Substitutions in a minibinder against a CdiI immunity protein

The target is a CdiI immunity protein domain-containing protein from Nocardioides.

Target sequence: METRALRHFMGAYLHQDFDLVGSVEDNLALFVRQSPALAAALSDEVADLLAHPFTDGELERLLDEMGCEASPPVGKTYRDWLTQIADRVRRTTA

Starting binder: PRRRYYRRRRRRRSRSEILESRLFRRAYDYYERVFLEALRENPGRSPEDIGDEIYREAARILGFDDRTSRMYILIFAFLLDEVESQ

Structure prediction before any mutation:
């Protein structure tokens, strides 16, 4: 399972100071502009990850290990949130 | 484990606090000059496009890993904000 683009987005964009750039969506847009080749791979990596039967707690721990300091909006699971991220990046890189 | 809970309780760092880091400040000052010169030489081009090109060139030449990328991502976000607030 390839996670290079996901690790870079989480670790370099969504780390402790991510909100100085802006929202998670602002960081994703910046990722797409700055690293388009990696960003183009992100939606497929997320789809592959979500094909595994990970619990939400396991997804949280995986993203935490990658350096993610952001979390899903209140009421959304990590699975919902990653789906939204993948959908947005797919639309942006189409 | 509640590691994410502890992290989300961390105080948000200000732009001023980050700019007081010696390493961050030196890189920021260098790329500010590079960015302003590029804007002056290319007055018809979008500051966003110029900033993105400088970032990508720096990342390619210097071979940024994820940690190094964090600093330069913020530098160019700050530089773009500063230029666009004028």
């Amino acid at each position: 399972m390839e996670t290079r683009a996901l690790r870079h987005f989480m670790g370099a964009y969504l780390h402790q100071d991510f909100d100085l750039v802006g929202s998670v969506e602002d960081n994703l847009a910046l990722f797409v502009r700055q690293s388009p080749a990696l960003a183009a791979a992100l939606s497929d990596e997320v789809a592959d990850l979500l094909a595994h039967p990970f619990t939400d707690g396991e997804l949280e721990r995986l993203l935490d290990e990658m350096g993610c300091e952001a979390s899903p909006p209140v009421g959304k699971t990590y699975r919902d949130w990653l789906t939204q991220i993948a959908d947005r990046v797919r639309r942006t890189t189409a | 484990p509640r590691r994410r809970y502890y992290r989300r309780r961390r105080r948000r760092r200000s732009r001023s606090e980050i700019l007081e880091s010696r390493l961050f400040r030196r890189a920021y000052d260098y790329y500010e000059r590079v960015f302003l010169e590029a804007l002056r030489e290319n007055p018809g081009r979008s500051p966003e496009d110029i900033g993105d090109e400088i970032y990508r060139e720096a990342a390619r030449i210097l071979g940024f890993d994820d940690r190094t990328s964090r600093m330069y991502i913020l530098i160019f976000a700050f530089l773009l904000d500063e230029v666009e607030s004028q």

Every structure and binding outcome here is a computed prediction, not a measurement.

(1) Could p.Arg10Gln and p.Arg70His cost the binder some of its grip? Its loop residue Arg10 hydrogen-bonds to target Gln16, while Arg70, in helix 4, bonds to the backbone of target Gly11 and rests against Ala12 and His15. No, the predicted grip tightens, and this variant becomes the template for further substitutions. The binder shifts: Gln10 meets target Glu69, and His70 hydrogen-bonds to the target backbone at Ala12 and Gln16. A compact polar ring may fit there better, though either substitution could be responsible.

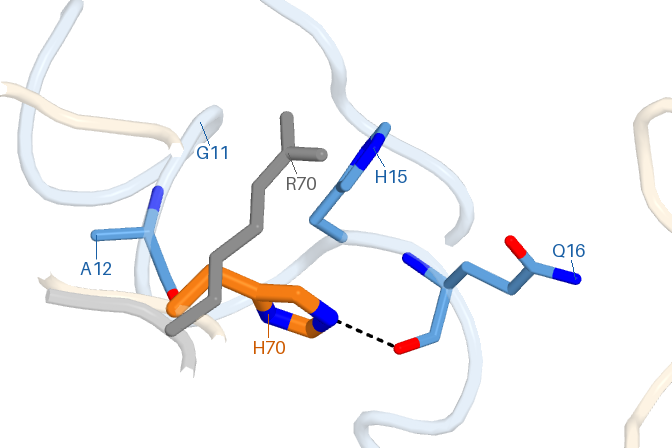
Binder p.Arg70His, old side chain gray and new orange, with target Gly11, Ala12, His15 and Gln16 in blue. These views use one predicted model apiece and draw its polar contacts as dashes; the description keeps to bonds found in a majority of the models.

(2) What happens to affinity with p.Tyr31Met and p.Arg56Gln? Binder Tyr31, in helix 2, has no stable target contact; Arg56, in helix 3, hydrogen-bonds to the backbone of target Arg33 and leans on Gln34. Predicted affinity falls sharply. The binder shifts, and Gln56 keeps the bond but loses the packing. Met31 finds no partner, so any effect it has may come through the binder's fold.

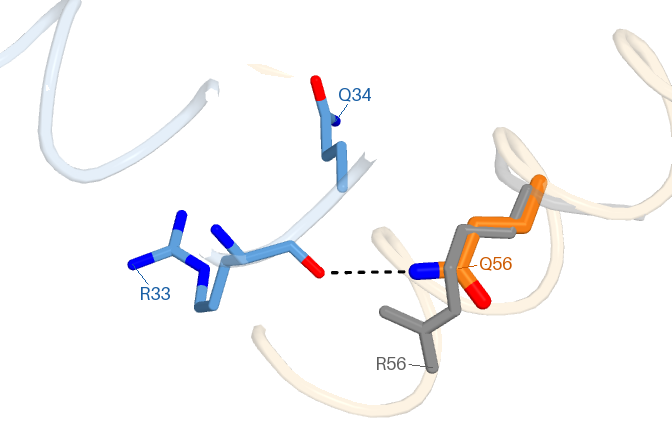
Binder p.Arg56Gln beside target Arg33 and Gln34.

(3) Would p.Arg13Thr, p.Asp66Met and p.Leu74Phe be a gain or a loss? The binder's loop residue Arg13 forms a salt bridge with target Asp17; in helix 4, Asp66 hydrogen-bonds to target His8, and Leu74 grazes target Gln16, Asp17 and Val21. A large predicted loss. The binder cannot be placed reliably, perhaps because two polar anchors disappear together.

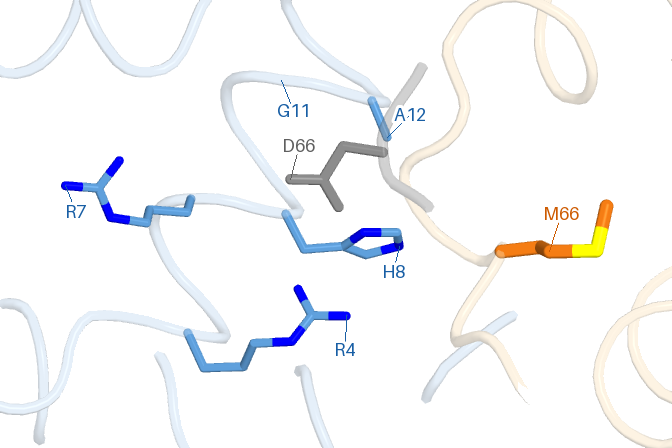
Binder p.Asp66Met, overlaid on the template's pose, with target Arg4, Arg7, His8, Gly11 and Ala12.

(4) Could the loop substitutions p.Arg4Lys and p.Arg12Tyr weaken the binder's hold? Its Arg4 forms salt bridges with target Glu60 and Asp64, and its Arg12 with target Asp19. Yes, the modelled hold loosens. The binder shifts, Lys4 has no lasting partner, and Tyr12 lies against Asp19 without pairing charges. The lost salt bridges are a plausible cause.

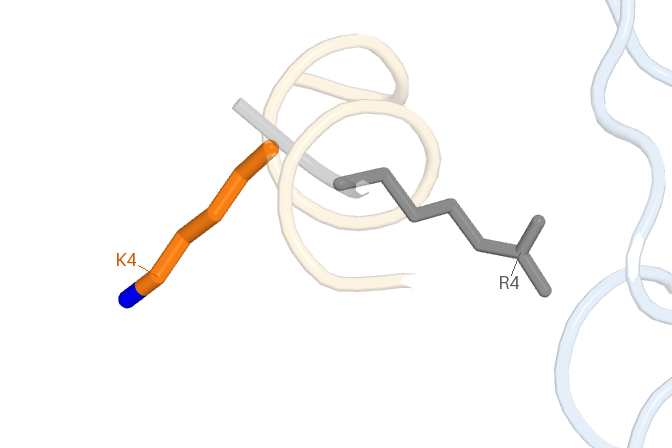
Binder p.Arg4Lys, with the template overlaid on the new pose.

(5) How does affinity respond to p.Arg9His, p.Glu48Asp and p.Asp66Lys? The binder's loop residue Arg9 brushes target Glu69, Glu48 in helix 3 pairs with target Arg33, and Asp66 bonds to target His8. Computed affinity drops steeply. No dependable arrangement emerges. The shorter acid may struggle to reach Arg33, and lysine cannot accept a hydrogen bond as aspartate can.

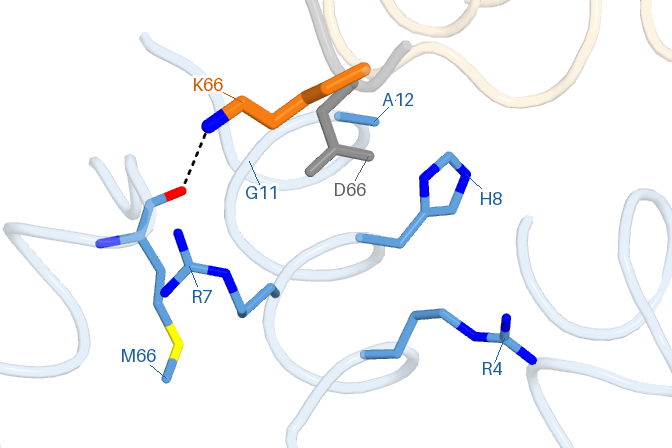
Binder p.Asp66Lys near target Arg4, Arg7, His8, Gly11, Ala12 and Met66.

(6) Would p.Arg4Pro and p.Arg12Pro help or hurt binding? These are the loop arginines that pair with target Glu60, Asp64 and Asp19. They are predicted to hurt. Those salt bridges vanish and the binder moves: its His70 loses its bonds to the target backbone, although its Leu74 now meets target His15 and Asp17. Lost charge and a stiffer loop may both contribute.

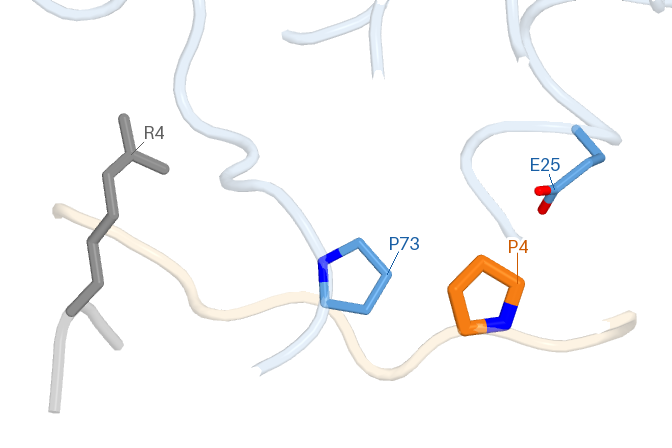
Binder p.Arg4Pro near target Glu25 and Pro73, with the template overlaid on the new pose.

(7) Could p.Tyr55Lys and p.Ser69Gly loosen the grip? Binder Tyr55, in helix 3, lies against target Gln34, and Ser69, in helix 4, skims target His8 and Ala12. Yes, the predicted grip loosens greatly. The binder's placement becomes uncertain. Lysine lacks the flat ring that may suit Gln34, and glycine may destabilize the helix.

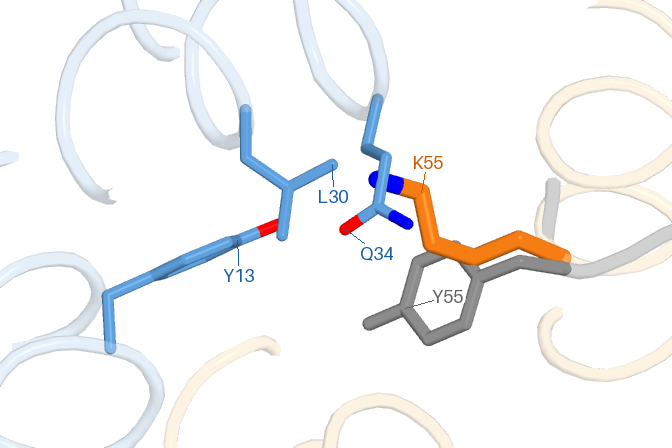
Binder p.Tyr55Lys, overlaid on the template's pose, with target Tyr13, Leu30 and Gln34.

(8) What happens to affinity when p.Asp81Gln enters helix 4? Binder Asp81 makes no consistent target contact. Predicted affinity rises, and this variant becomes the template. Gln81 hydrogen-bonds to the backbone of target Leu20, probably because it reaches farther than aspartate and can donate a hydrogen bond. Elsewhere, binder Tyr5, Arg7 and Gln10 engage target Pro73, Glu60 and Gln16, respectively.

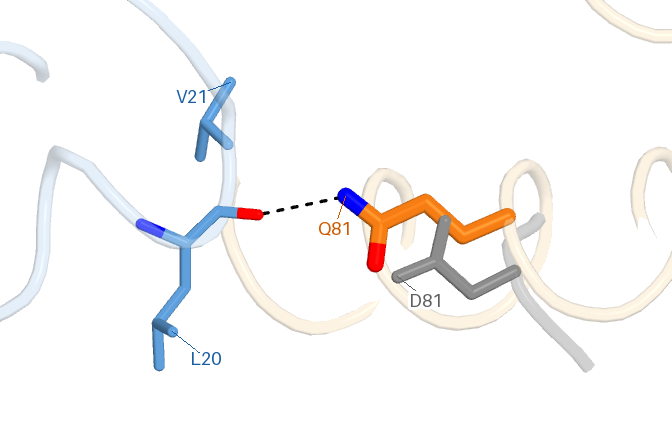
Binder p.Asp81Gln beside target Leu20 and Val21.

(9) Would p.Ile18Leu be a gain or a loss? Binder Ile18, in helix 1, sits against target Asp17. A predicted loss. Leu18 gives up that contact, and binder Arg67 leaves target His15. Since leucine and isoleucine are isomers, the position of the branch probably matters here.

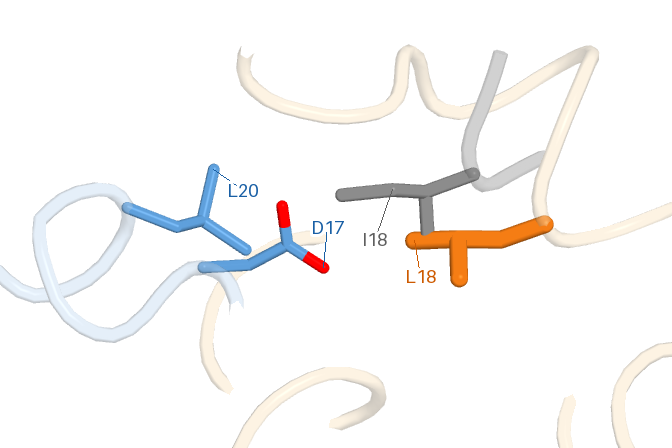
Binder p.Ile18Leu beside target Asp17 and Leu20.

(10) Could p.Arg11Gly, p.Arg12Pro and p.Ile75Val cost the binder some grip? In its loop, Arg11 grazes target Gln16 and Arg12 pairs with target Asp19; Ile75, in helix 4, has no regular target partner. Yes, the computed grip is much weaker. The Asp19 salt bridge goes, as does one between binder Arg9 and target Asp64. Removing positive charge near these acids probably contributes.

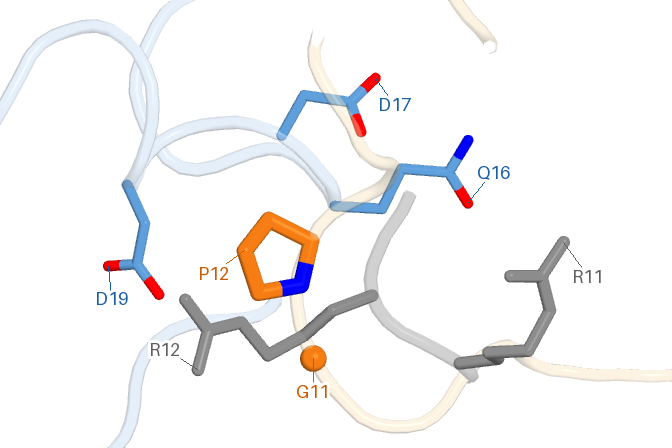
Binder p.Arg11Gly and p.Arg12Pro with target Gln16, Asp17 and Asp19.

(11) What do p.Asp52Glu, p.Phe78Tyr and p.Gln81Gly do to affinity? Binder Asp52, in helix 3, pairs with target Arg33; in helix 4, Phe78 presses on target Leu20 and Gln81 bonds to that leucine's backbone. Predicted affinity plunges. The complex is too uncertain to read contacts from, but glycine cannot supply glutamine's side-chain bond, and the longer acid or added hydroxyl may fit poorly.

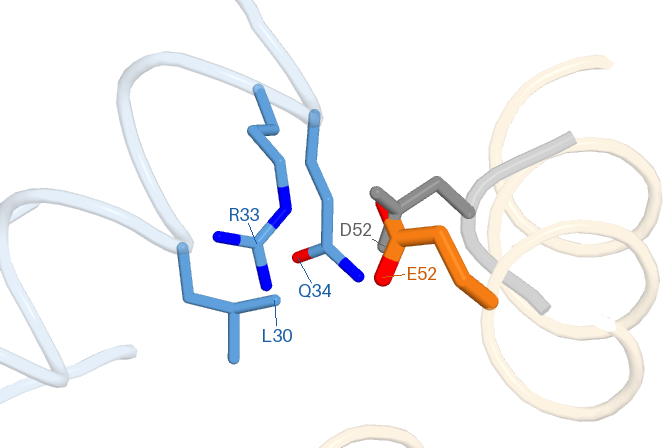
Binder p.Asp52Glu beside target Leu30, Arg33 and Gln34.

(12) Would binding gain or lose from p.Arg11Gly with p.Arg56Gln? Binder Arg11 brushes target Gln16, and Arg56 engages target Arg33 and Gln34. It is predicted to lose heavily. Gln56 bonds to the backbone of both its partners, but the binder shifts, and its Tyr5, Arg7 and Gln10 lose the contacts gained in variant 8. Glycine may leave the loop too flexible, though its effect is not isolated.

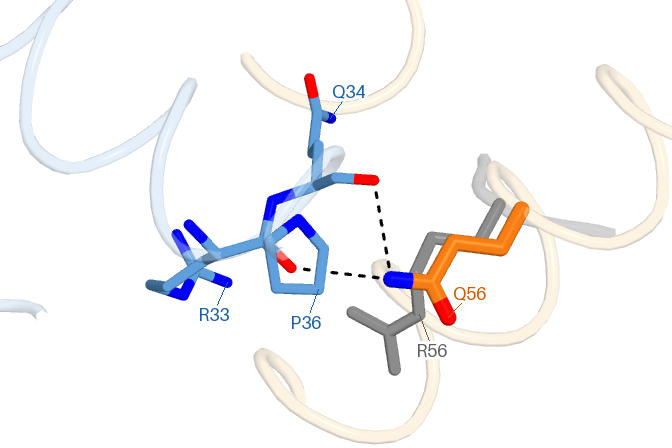
Binder p.Arg56Gln with target Arg33, Gln34 and Pro36.

(13) Could p.Ser14Thr, p.Arg56Gln and p.Ser69Ala weaken the hold? The binder's loop residue Ser14 has no settled contact, Arg56 engages target Arg33 and Gln34, and Ser69 skims target His8 and Ala12. No, the predicted hold tightens, making this variant the template. Gln56 bonds to the backbone of both partners while also resting against Gln34. Thr14 grazes target Leu20, and Ala69, its contacts still light, may stabilize helix 4. Since p.Arg56Gln also appears in two heavy losses, the accompanying substitutions seem decisive.

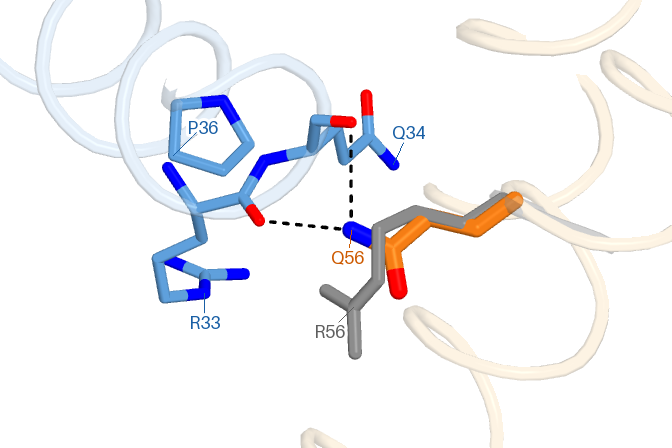
Binder p.Arg56Gln beside target Arg33, Gln34 and Pro36.

(14) What happens to affinity with p.Pro1Lys, p.Arg11Lys and p.Tyr55Asn? The binder's terminal Pro1 has no target partner, Arg11 now bonds through its backbone to target Gln16, and Tyr55 lies against target Gln34. Modelled affinity falls a long way. Neither lysine holds a contact, and Asn55 scarcely reaches Gln34. As in variant 7, losing the ring may matter, and so may the lost loop bond.

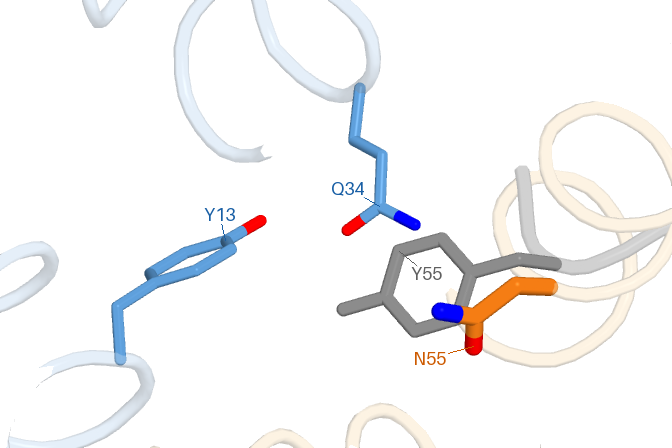
Binder p.Tyr55Asn beside target Tyr13 and Gln34.

(15) Would p.Tyr5Phe and p.Leu80Val be a gain or a loss? Neither Tyr5 in the binder's loop nor Leu80 in helix 4 keeps a target contact in this template. Predicted binding is about the same, so the template stays. Phe5 meets target Arg61 and the loop gains other contacts, perhaps offset by the loss of binder His70's bond to target Gln16.

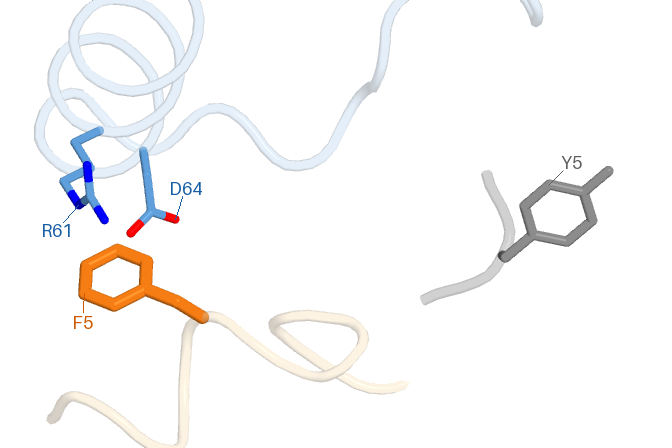
Binder p.Tyr5Phe near target Arg61 and Asp64, with the template overlaid on the new pose.

(16) Could p.Arg9Gly cost the binder some grip? This loop arginine has no persistent target contact in the template. No, the predicted grip stays much as before, and the template is kept. Gly9 also finds no partner, suggesting that this side chain contributes little.

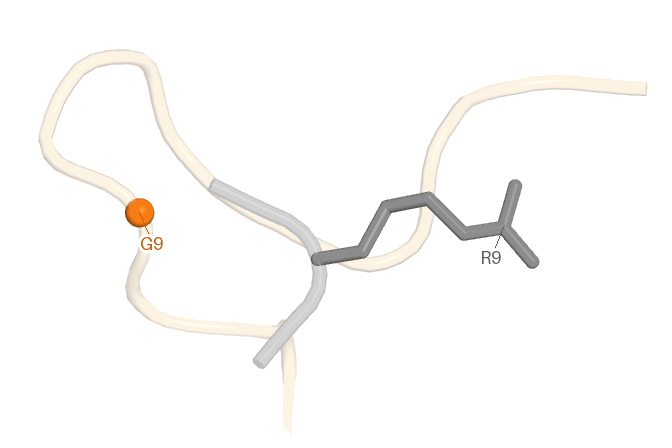
Binder p.Arg9Gly, with the template overlaid on the new pose.

The best design is variant 13, predicted to bind far better than the starting binder. It carries p.Arg10Gln, p.Ser14Thr, p.Arg56Gln, p.Ser69Ala, p.Arg70His and p.Asp81Gln.

Final sequence: PRRRYYRRRQRRRTRSEILESRLFRRAYDYYERVFLEALRENPGRSPEDIGDEIYQEAARILGFDDRTAHMYILIFAFLLQEVESQ

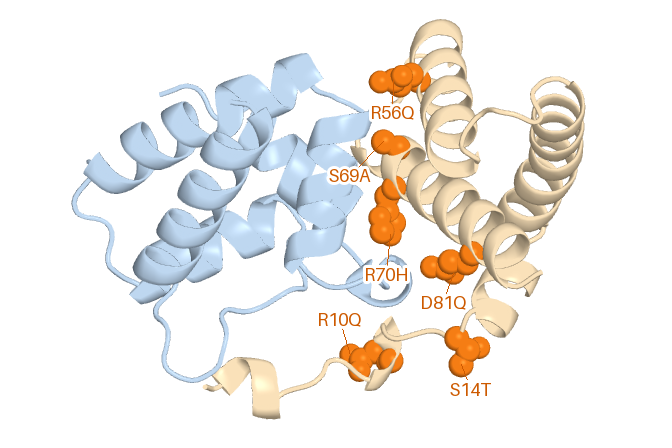
The final complex, target pale blue and binder pale orange, with side chains that differ from the start as orange spheres.

What, then, does this target want? In the binder's loop, the predictions favor arginines at 11, 12 and 13, facing target Gln16, Asp19 and Asp17, supported by isoleucine at 18 in helix 1. In helix 3, they favor acids at 48 and 52 around target Arg33 and tyrosine at 55 against target Gln34; glutamine at 56 suits only some combinations.

In helix 4, they favor hydrogen-bonding side chains: Asp66 for target His8, and His70 and Gln81 for the target's backbone. Among these sit the nonpolar Ile73 against target Ala12 and Tyr13, Ala77 against target Val21, and Phe78 against target Leu20.

Only the preferences for Gln81 and Ile18 rest on single substitutions. Combined substitutions argue against replacing binder Arg11, Arg12, Tyr55 or Asp66, since every variant that does so is predicted to bind worse, while positions 5, 9 and 80 tolerate the changes tried.